Interviewer: The target is a bacterial dihydrofolate reductase: MSEEREEVVLVAAAAENGTIGREGGLPWHLPSDLAHFKRLTKGHPMLMGRKTWESIGKRPLPKRPTVVVTRDASYEVPAGVGRAGGVPEAIALARGMGVGPVFVAGGEGIYRAALPLATRVELTRVHAEVEGDARFPLEALAEGWERVSCERHEPDERHAYAYSFERYTPRR

The starting nanobody, numbered sequentially, is: EVQLVESGGGQVETGGSLRLSCQASGSVFSIVLLAWFRQRPGKEREFVATILVEDSRTTYGSSVKGRFTISRDNAKSTVYLQMNSLKPEDTAVYYCYALGPGRSSWGQGTQVTVSS

Backbone model:
């Protein structure tokens, strides 16, 4: 119980080649992954980079207190939304906004900065090679992290790609 | 692991000052950020201030900015909170917090009481 309350969790969906998409959107449509994301994050604080924040419309997701990470000290955020100059600060701010795990929702630079501080990674692996302009650091994940669960789903009428929900913890 | 021990709490009149200390021990070289939080009576724990170990950049909560100063002694793994112009609403248990790779740690807390 106390371990979960202190967690820092990266939550991401990435193609086999690491693509996480562009700030304007995802290069795939996976309704089950959206539902998975909501189940993991609802009720808990989040942090994200400015570009990710802008891509979701500059409003917190329901029941997810939010910290925006940007070095621009003058960047305006709505009342109740935190702003931090870096990932360590954002984790601390988010810890004061709610109980339980702090979730990290990208983008690429935020994932890279957060991974050394994280306690868990919830990765949806999209089983395809997809072109994009931003990547999840899969190489760092493979080097320092152990996959502890994997739940594969095949394509269906609503999902053009196979995908897996993968959970990672730091390798000891 | 990192262990944190706060000290310096106590009772003070409105307008007074206190200085809190937090001594970190154990795996202190892994700490990337130190912070103070507080929990006021009947309220949720709230953010007060942070200091980055690498470059000493600081961040403050809006209710304390300009009155409180976080600092650290680089040689002693000690973080301080200088609290000036104290108000009754600053009455709380103050907690030290340390963030490092793959984990974080909390102190046991120290009581600050600001009397009218």
């Amino acid at each position: 119980m106390s371990e979960e309350r202190e967690e820092v969790v990266l939550v991401a969906a990435a193609a086999e080649n690491g693509t996480i998409g562009r700030e304007g959107g995802l290069p795939w449509h996976l309704p089950s992954d959206l539902a998975h994301f909501k189940r993991l994050t609802k009720g808990h604080p989040m942090l994200m980079g400015r570009k990710t924040w802008e891509s979701i419309g500059k409003r917190p997701l329901p029941k997810r207190p939010t910290v925006v990470v940007t070095r621009d000290a003058s960047y305006e955020v709505p009342a109740g939304v935190g702003r931090a100059g870096g990932v360590p600060e954002a984790i601390a701010l988010a810890r004061g906004m709610g109980v339980g795990p702090v979730f990290v929702a990208g983008g690429e630079g935020i994932y890279r900065a957060a991974l050394p501080l994280a306690t868990r990674v919830e990765l949806t692996r999209v089983h395809a090679e997809v072109e994009g302009d931003a990547r999840f650091p899969l190489e760092a994940l493979a080097e320092g992290w152990e996959r502890v669960s994997c739940e594969r789903h095949e394509p269906d009428e609503r999902h053009a790609y196979a995908y897996s929900f993968e959970r990672y913890t730091p390798r000891r | 692991e990192v262990q944190l021990v706060e000290s310096g709490g106590g009772q003070v009149e409105t307008g007074g000052s206190l200085r809190l200390s937090c001594q970190a021990s154990g795996s202190v070289f892994s700490i990337v950020l130190l912070a103070w939080f507080r929990q006021r009576p009947g309220k949720e724990r709230e953010f007060v201030a942070t200091i980055l170990v690498e470059d000493s950049r600081t961040t403050y909560g809006s209710s304390v900015k300009g009155r409180f100063t976080i600092s650290r002694d680089n040689a002693k793994s000690t973080v301080y909170l200088q609290m000036n112009s104290l108000k009754p609403e600053d009455t709380a248990v103050y907690y030290c917090y340390a963030l490092g790779p793959g984990r974080s740690s909390w102190g046991q807390g120290t009581q600050v009481t600001v009397s009218s």

Designer: All structures and binding outcomes here are computed predictions, not measurements.

Interviewer: The binder's Leu52 rests against target Pro88 and Glu89, and its Arg57 forms a salt bridge with that glutamate. Should I expect p.Leu52Ser with p.Arg57Glu to change binding?

Designer: Yes, for the worse, by prediction, so neither is kept. Ser52 only grazes Glu89, Glu57 has no stable partner, and binder Leu33 loses target Ala92. Lost packing and charge repulsion could both contribute.

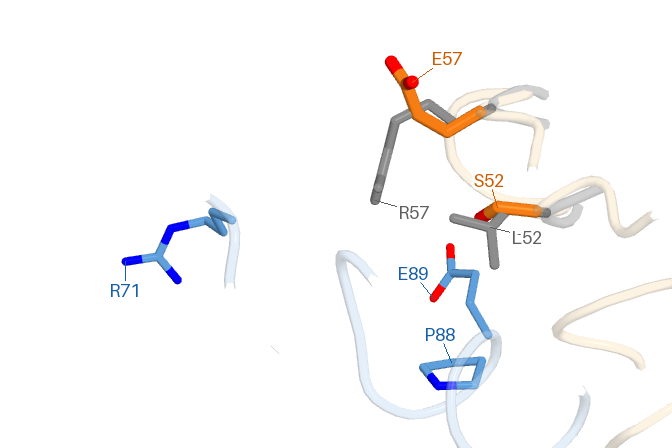
Mutations p.Leu52Ser and p.Arg57Glu, with old side chains gray, new ones orange, and target Arg71, Pro88 and Glu89 blue. Dashes in these pictures mark polar contacts in a single prediction; the text goes by what most predictions agree on, which may be fewer bonds.

Interviewer: At that same leucine, p.Leu52Tyr alone would impair recognition. True?

Designer: True, predicted recognition suffers greatly. Tyrosine keeps the packing and hydrogen-bonds to the backbone of target Glu89, which binder Thr59 also engages. But the binder's Arg57 bridge and some Leu33 packing disappear, suggesting that the ring displaces its neighbours.

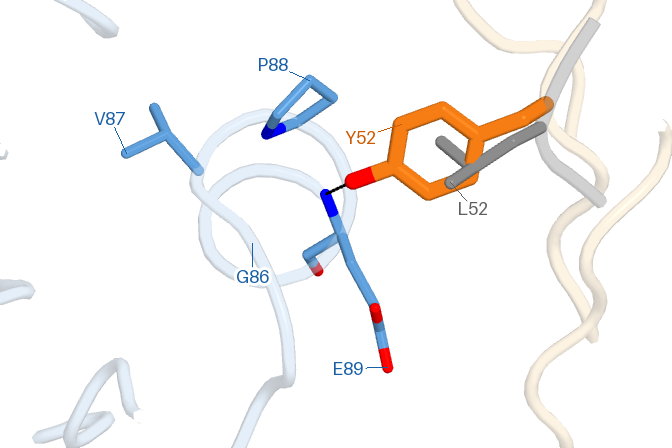
Mutation p.Leu52Tyr beside target Pro88 and Glu89.

Interviewer: Binder Pro101, in CDR3, brushes target Pro116 and Leu117. Is binding better with p.Pro101Trp?

Designer: No, it is predicted to be far worse. Tryptophan settles against both residues, so contacts don't explain the loss. Perhaps the loop needs proline's rigidity.

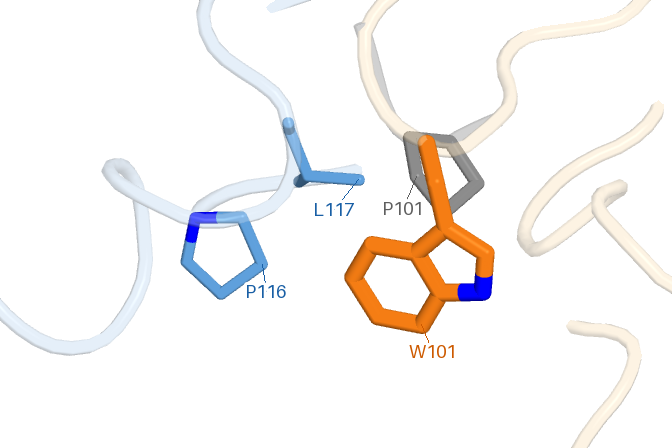
Mutation p.Pro101Trp beside target Pro116 and Leu117.

Interviewer: Binder Gly102 shares a backbone hydrogen bond with target Leu117. Is p.Gly102Arg bad news?

Designer: No, the prediction is good news, and this mutant becomes the working design. The backbone bond is absent here, but arginine lies against target Pro170, probably adding packing that glycine cannot supply.

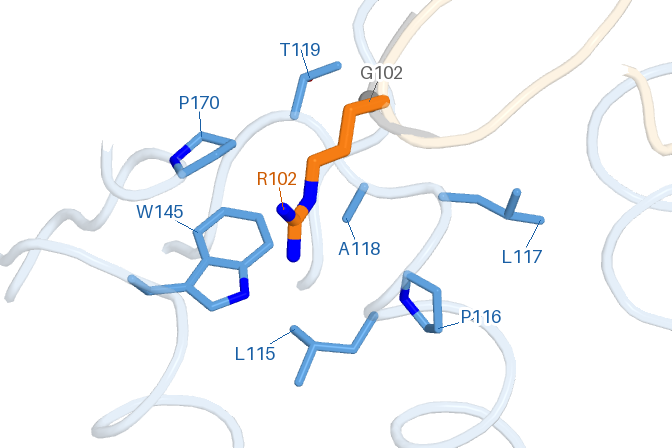
Mutation p.Gly102Arg with target Leu117, Trp145 and Pro170.

Interviewer: Binder Phe29, in CDR1, has no lasting target contact. Does binding survive p.Phe29Ser intact?

Designer: Yes, predicted binding is about the same. Serine finds no partner either, and the mutation is not kept.

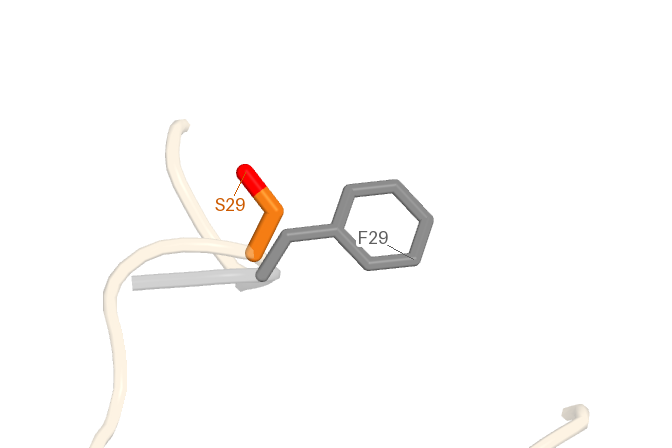
Mutation p.Phe29Ser, with no target residue close enough to draw.

Interviewer: Binder Ser56, in CDR2, also lacks a stable partner. Should I expect p.Ser56Asp to leave binding intact, or change it?

Designer: Expect it to stay intact. Aspartate doesn't engage the target either, and the working design keeps serine.

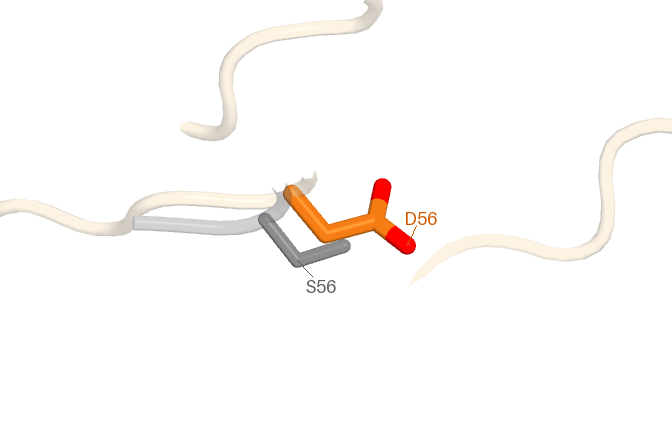
Mutation p.Ser56Asp, with no target residue in drawing range.

Interviewer: Binder Arg57 pairs with target Glu89, and binder Arg102 leans on target Pro170. Combining p.Arg57Gln and p.Arg102Gly would impair recognition. True?

Designer: True, as modelled, so both arginines stay. Gln57 hardly reaches Glu89, and Gly102 skims target Pro116 through Thr119. Undoing the earlier gain may be explanation enough; glutamine's share is unclear.

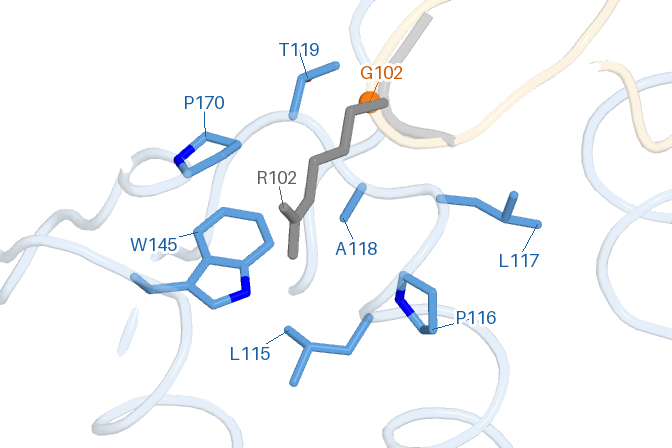
Mutation p.Arg102Gly with target Pro116 through Thr119 and Pro170.

Interviewer: Binder Ser104, in CDR3, hydrogen-bonds to target Glu6. Is binding better with p.Ser104Lys?

Designer: No, it is computed to be far worse. Lysine might seem a natural partner for glutamate, but this mutant cannot be placed reliably on the target, so no contacts explain the result.

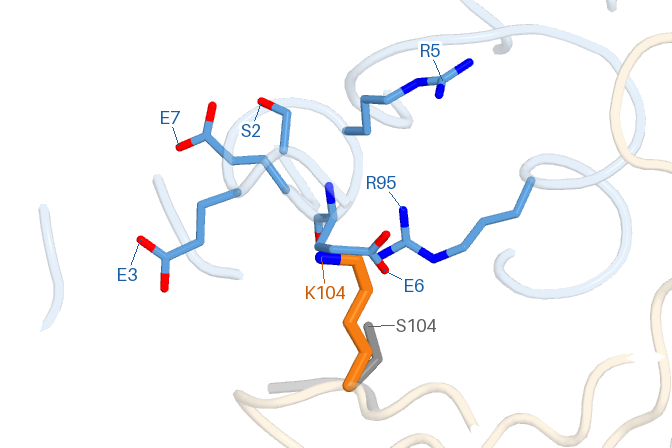
Mutation p.Ser104Lys, laid onto the earlier design's pose, near target Glu6 and Arg95.

Interviewer: Given binder Arg57's bridge to target Glu89, is p.Arg57Lys bad news?

Designer: Neither good nor bad, by prediction, and arginine stays. Lysine holds no steady contact, which suggests that the bridge itself is dispensable.

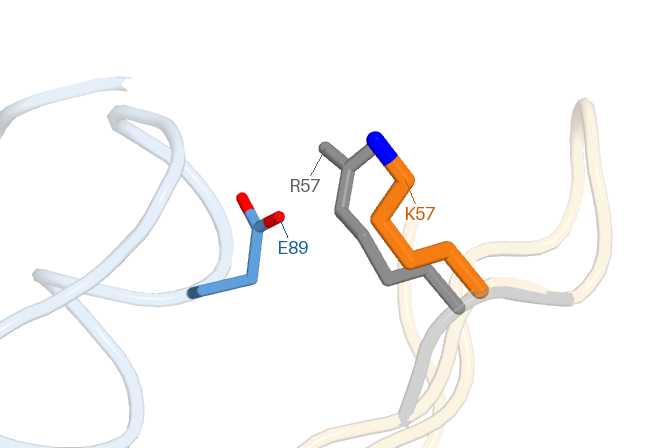
Mutation p.Arg57Lys beside target Glu89.

Interviewer: Binder Ser30, in CDR1, has no stable partner, and binder Gly100, in CDR3, grazes target Leu117. Does binding survive p.Ser30Arg with p.Gly100Leu?

Designer: Yes, and it is predicted to improve, so both join the working design. Arg30 remains unengaged and Leu100 still only grazes Leu117. The contacts don't explain the gain, and neither mutation can take individual credit.

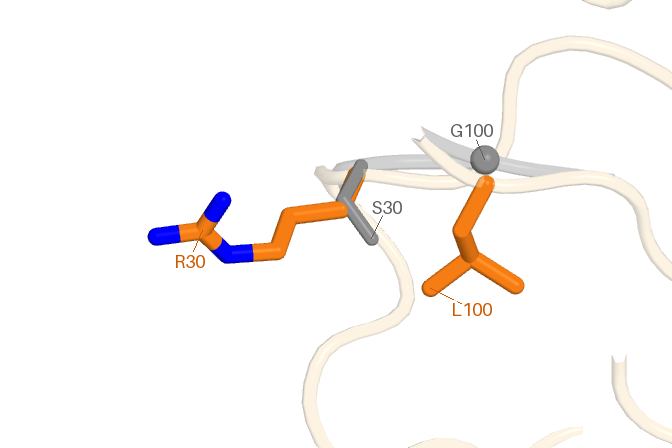
Mutations p.Gly100Leu and p.Ser30Arg, with no target residue near enough to draw.

Interviewer: Binder Ser104 now only brushes target Glu6 and Arg95. Should I expect p.Ser104Asn to change binding?

Designer: Expect little change, so serine stays. Asparagine hydrogen-bonds to Arg95 while binder Trp106 loses its bond to Glu6, possibly an even trade.

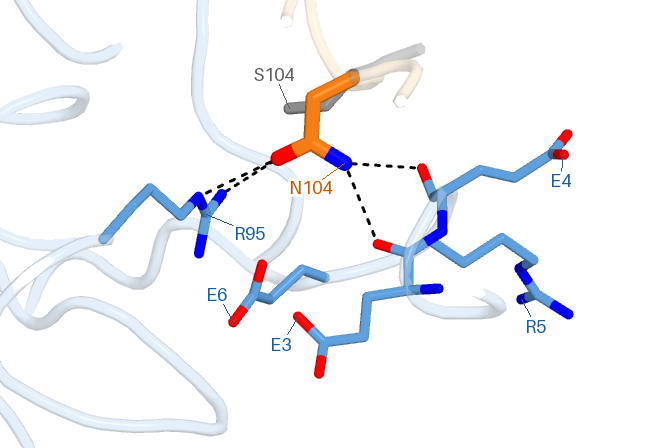
Mutation p.Ser104Asn near target Glu6 and Arg95.

Interviewer: Binder Tyr97, in CDR3, lies against target Arg95 and hydrogen-bonds to it. Recognition would suffer with p.Tyr97Asp. True?

Designer: True, and the predicted loss is large. Aspartate forms a salt bridge with Arg95, and binder Ser104 gains a hydrogen bond to it, but binder Leu33 loses target Ala92. Charge pairing apparently cannot replace the ring's packing.

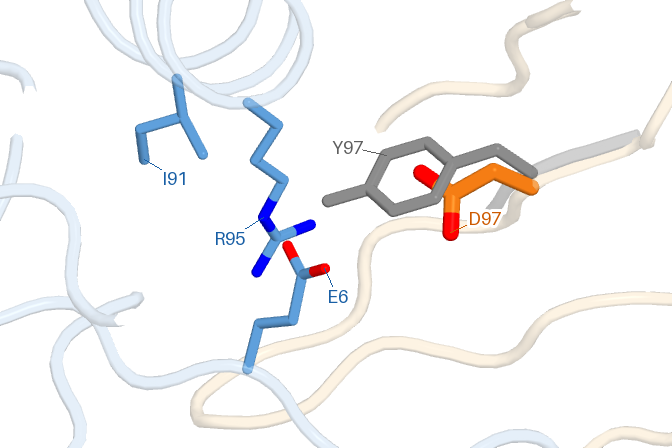
Mutation p.Tyr97Asp with target Glu6, Ile91 and Arg95.

Interviewer: Binder Arg57 still pairs with target Glu89. Does the current working design bind better with p.Arg57Lys?

Designer: No, the prediction is again about the same, and arginine stays. Lysine gives up the bridge and sits near the like-charged target Arg71, seemingly at little cost.

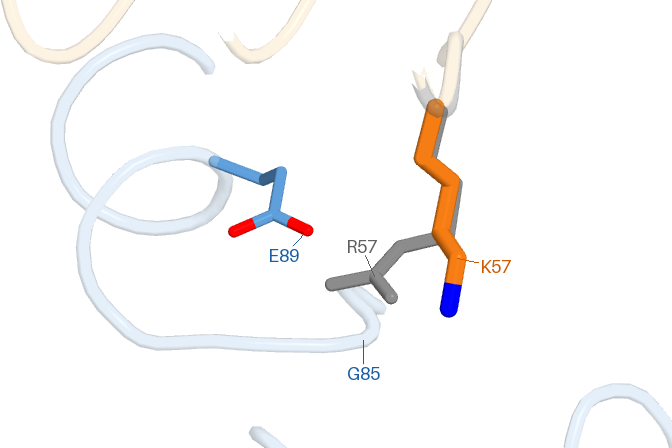
Mutation p.Arg57Lys with target Gly85 and Glu89.

Interviewer: Binder Leu52 contacts target Pro88 and Glu89. Binder Arg102 touches target Pro170 and now shares a backbone bond with target Leu117. Is p.Leu52Met with p.Arg102Asn bad news?

Designer: Yes, very bad for predicted binding. Yet those contacts persist, Asn102 bonds to the backbone of target Ala118, and binder Val32 and Trp106 gain packing. The contacts don't account for the drop, and either mutation could be responsible.

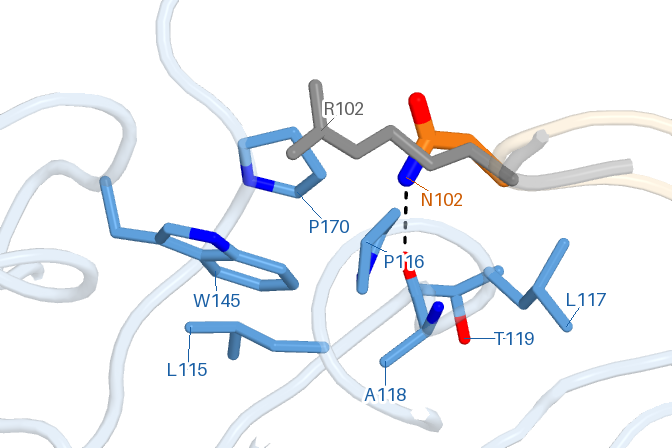
Mutation p.Arg102Asn with target Leu117, Ala118 and Pro170.

Interviewer: Binder Leu33, in CDR1, nestles against Pro88, Glu89 and Ala92 on a target helix. Does binding survive p.Leu33His intact?

Designer: No, modelled binding weakens sharply. Histidine keeps Pro88 and Ala92 and hydrogen-bonds to Pro88's backbone, but loses Glu89. A polar ring probably suits this largely nonpolar patch poorly.

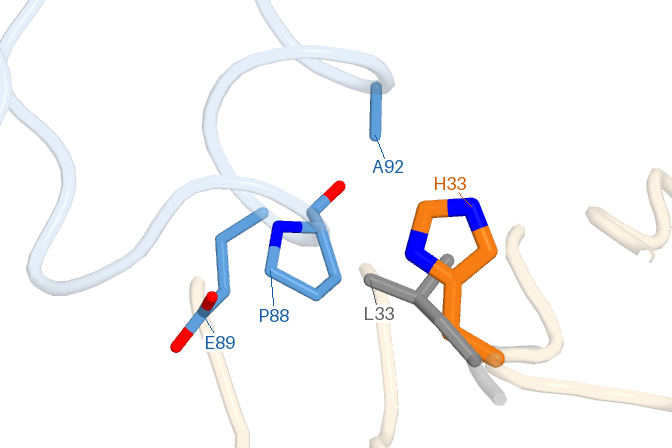
Mutation p.Leu33His against target Pro88, Glu89 and Ala92.

Interviewer: Binder Leu99, in CDR3, presses against target Pro88 and Ile91. Should I expect p.Leu99Val to leave binding intact, or change it?

Designer: Expect a change for the worse. Valine scarcely reaches either residue, and target Ala92 gains binder Tyr97 but loses binder Leu33. Valine is likely too short to fill the space.

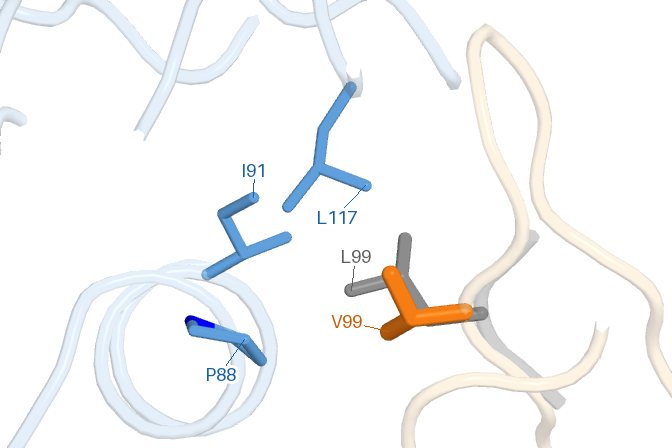
Mutation p.Leu99Val with target Pro88, Ile91 and Leu117.

Interviewer: Which design is best overall?

Designer: The one carrying p.Ser30Arg, p.Gly100Leu and p.Gly102Arg, predicted to bind far better than the start: EVQLVESGGGQVETGGSLRLSCQASGSVFRIVLLAWFRQRPGKEREFVATILVEDSRTTYGSSVKGRFTISRDNAKSTVYLQMNSLKPEDTAVYYCYALLPRRSSWGQGTQVTVSS

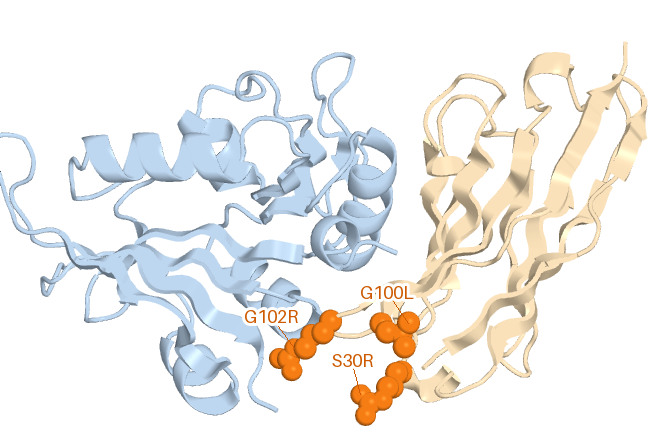
The final complex, with the target pale blue, the binder pale orange and the changed side chains as orange spheres.

Interviewer: What does this target want from a binder?

Designer: The predictions favor hydrophobic cover over the target helix from Pro88 to Gly96. The binder supplies leucines at 33, 52 and 99, the untested framework residues Phe37 and Phe47, and Tyr97 against target Arg95. Alongside, binder Trp106 hydrogen-bonds to target Glu6.

They also favor binder Arg102 reaching target Pro170, proline at 101, and Arg30 with Leu100 as a pair. Binder position 57 accepts arginine or lysine, and 104 serine or asparagine.

They disfavor shortening the binder's Leu99, or placing histidine at 33, tyrosine at 52, aspartate at 97, tryptophan at 101 or lysine at 104. On this helix, a new hydrogen bond or salt bridge does not appear to repay disturbed packing.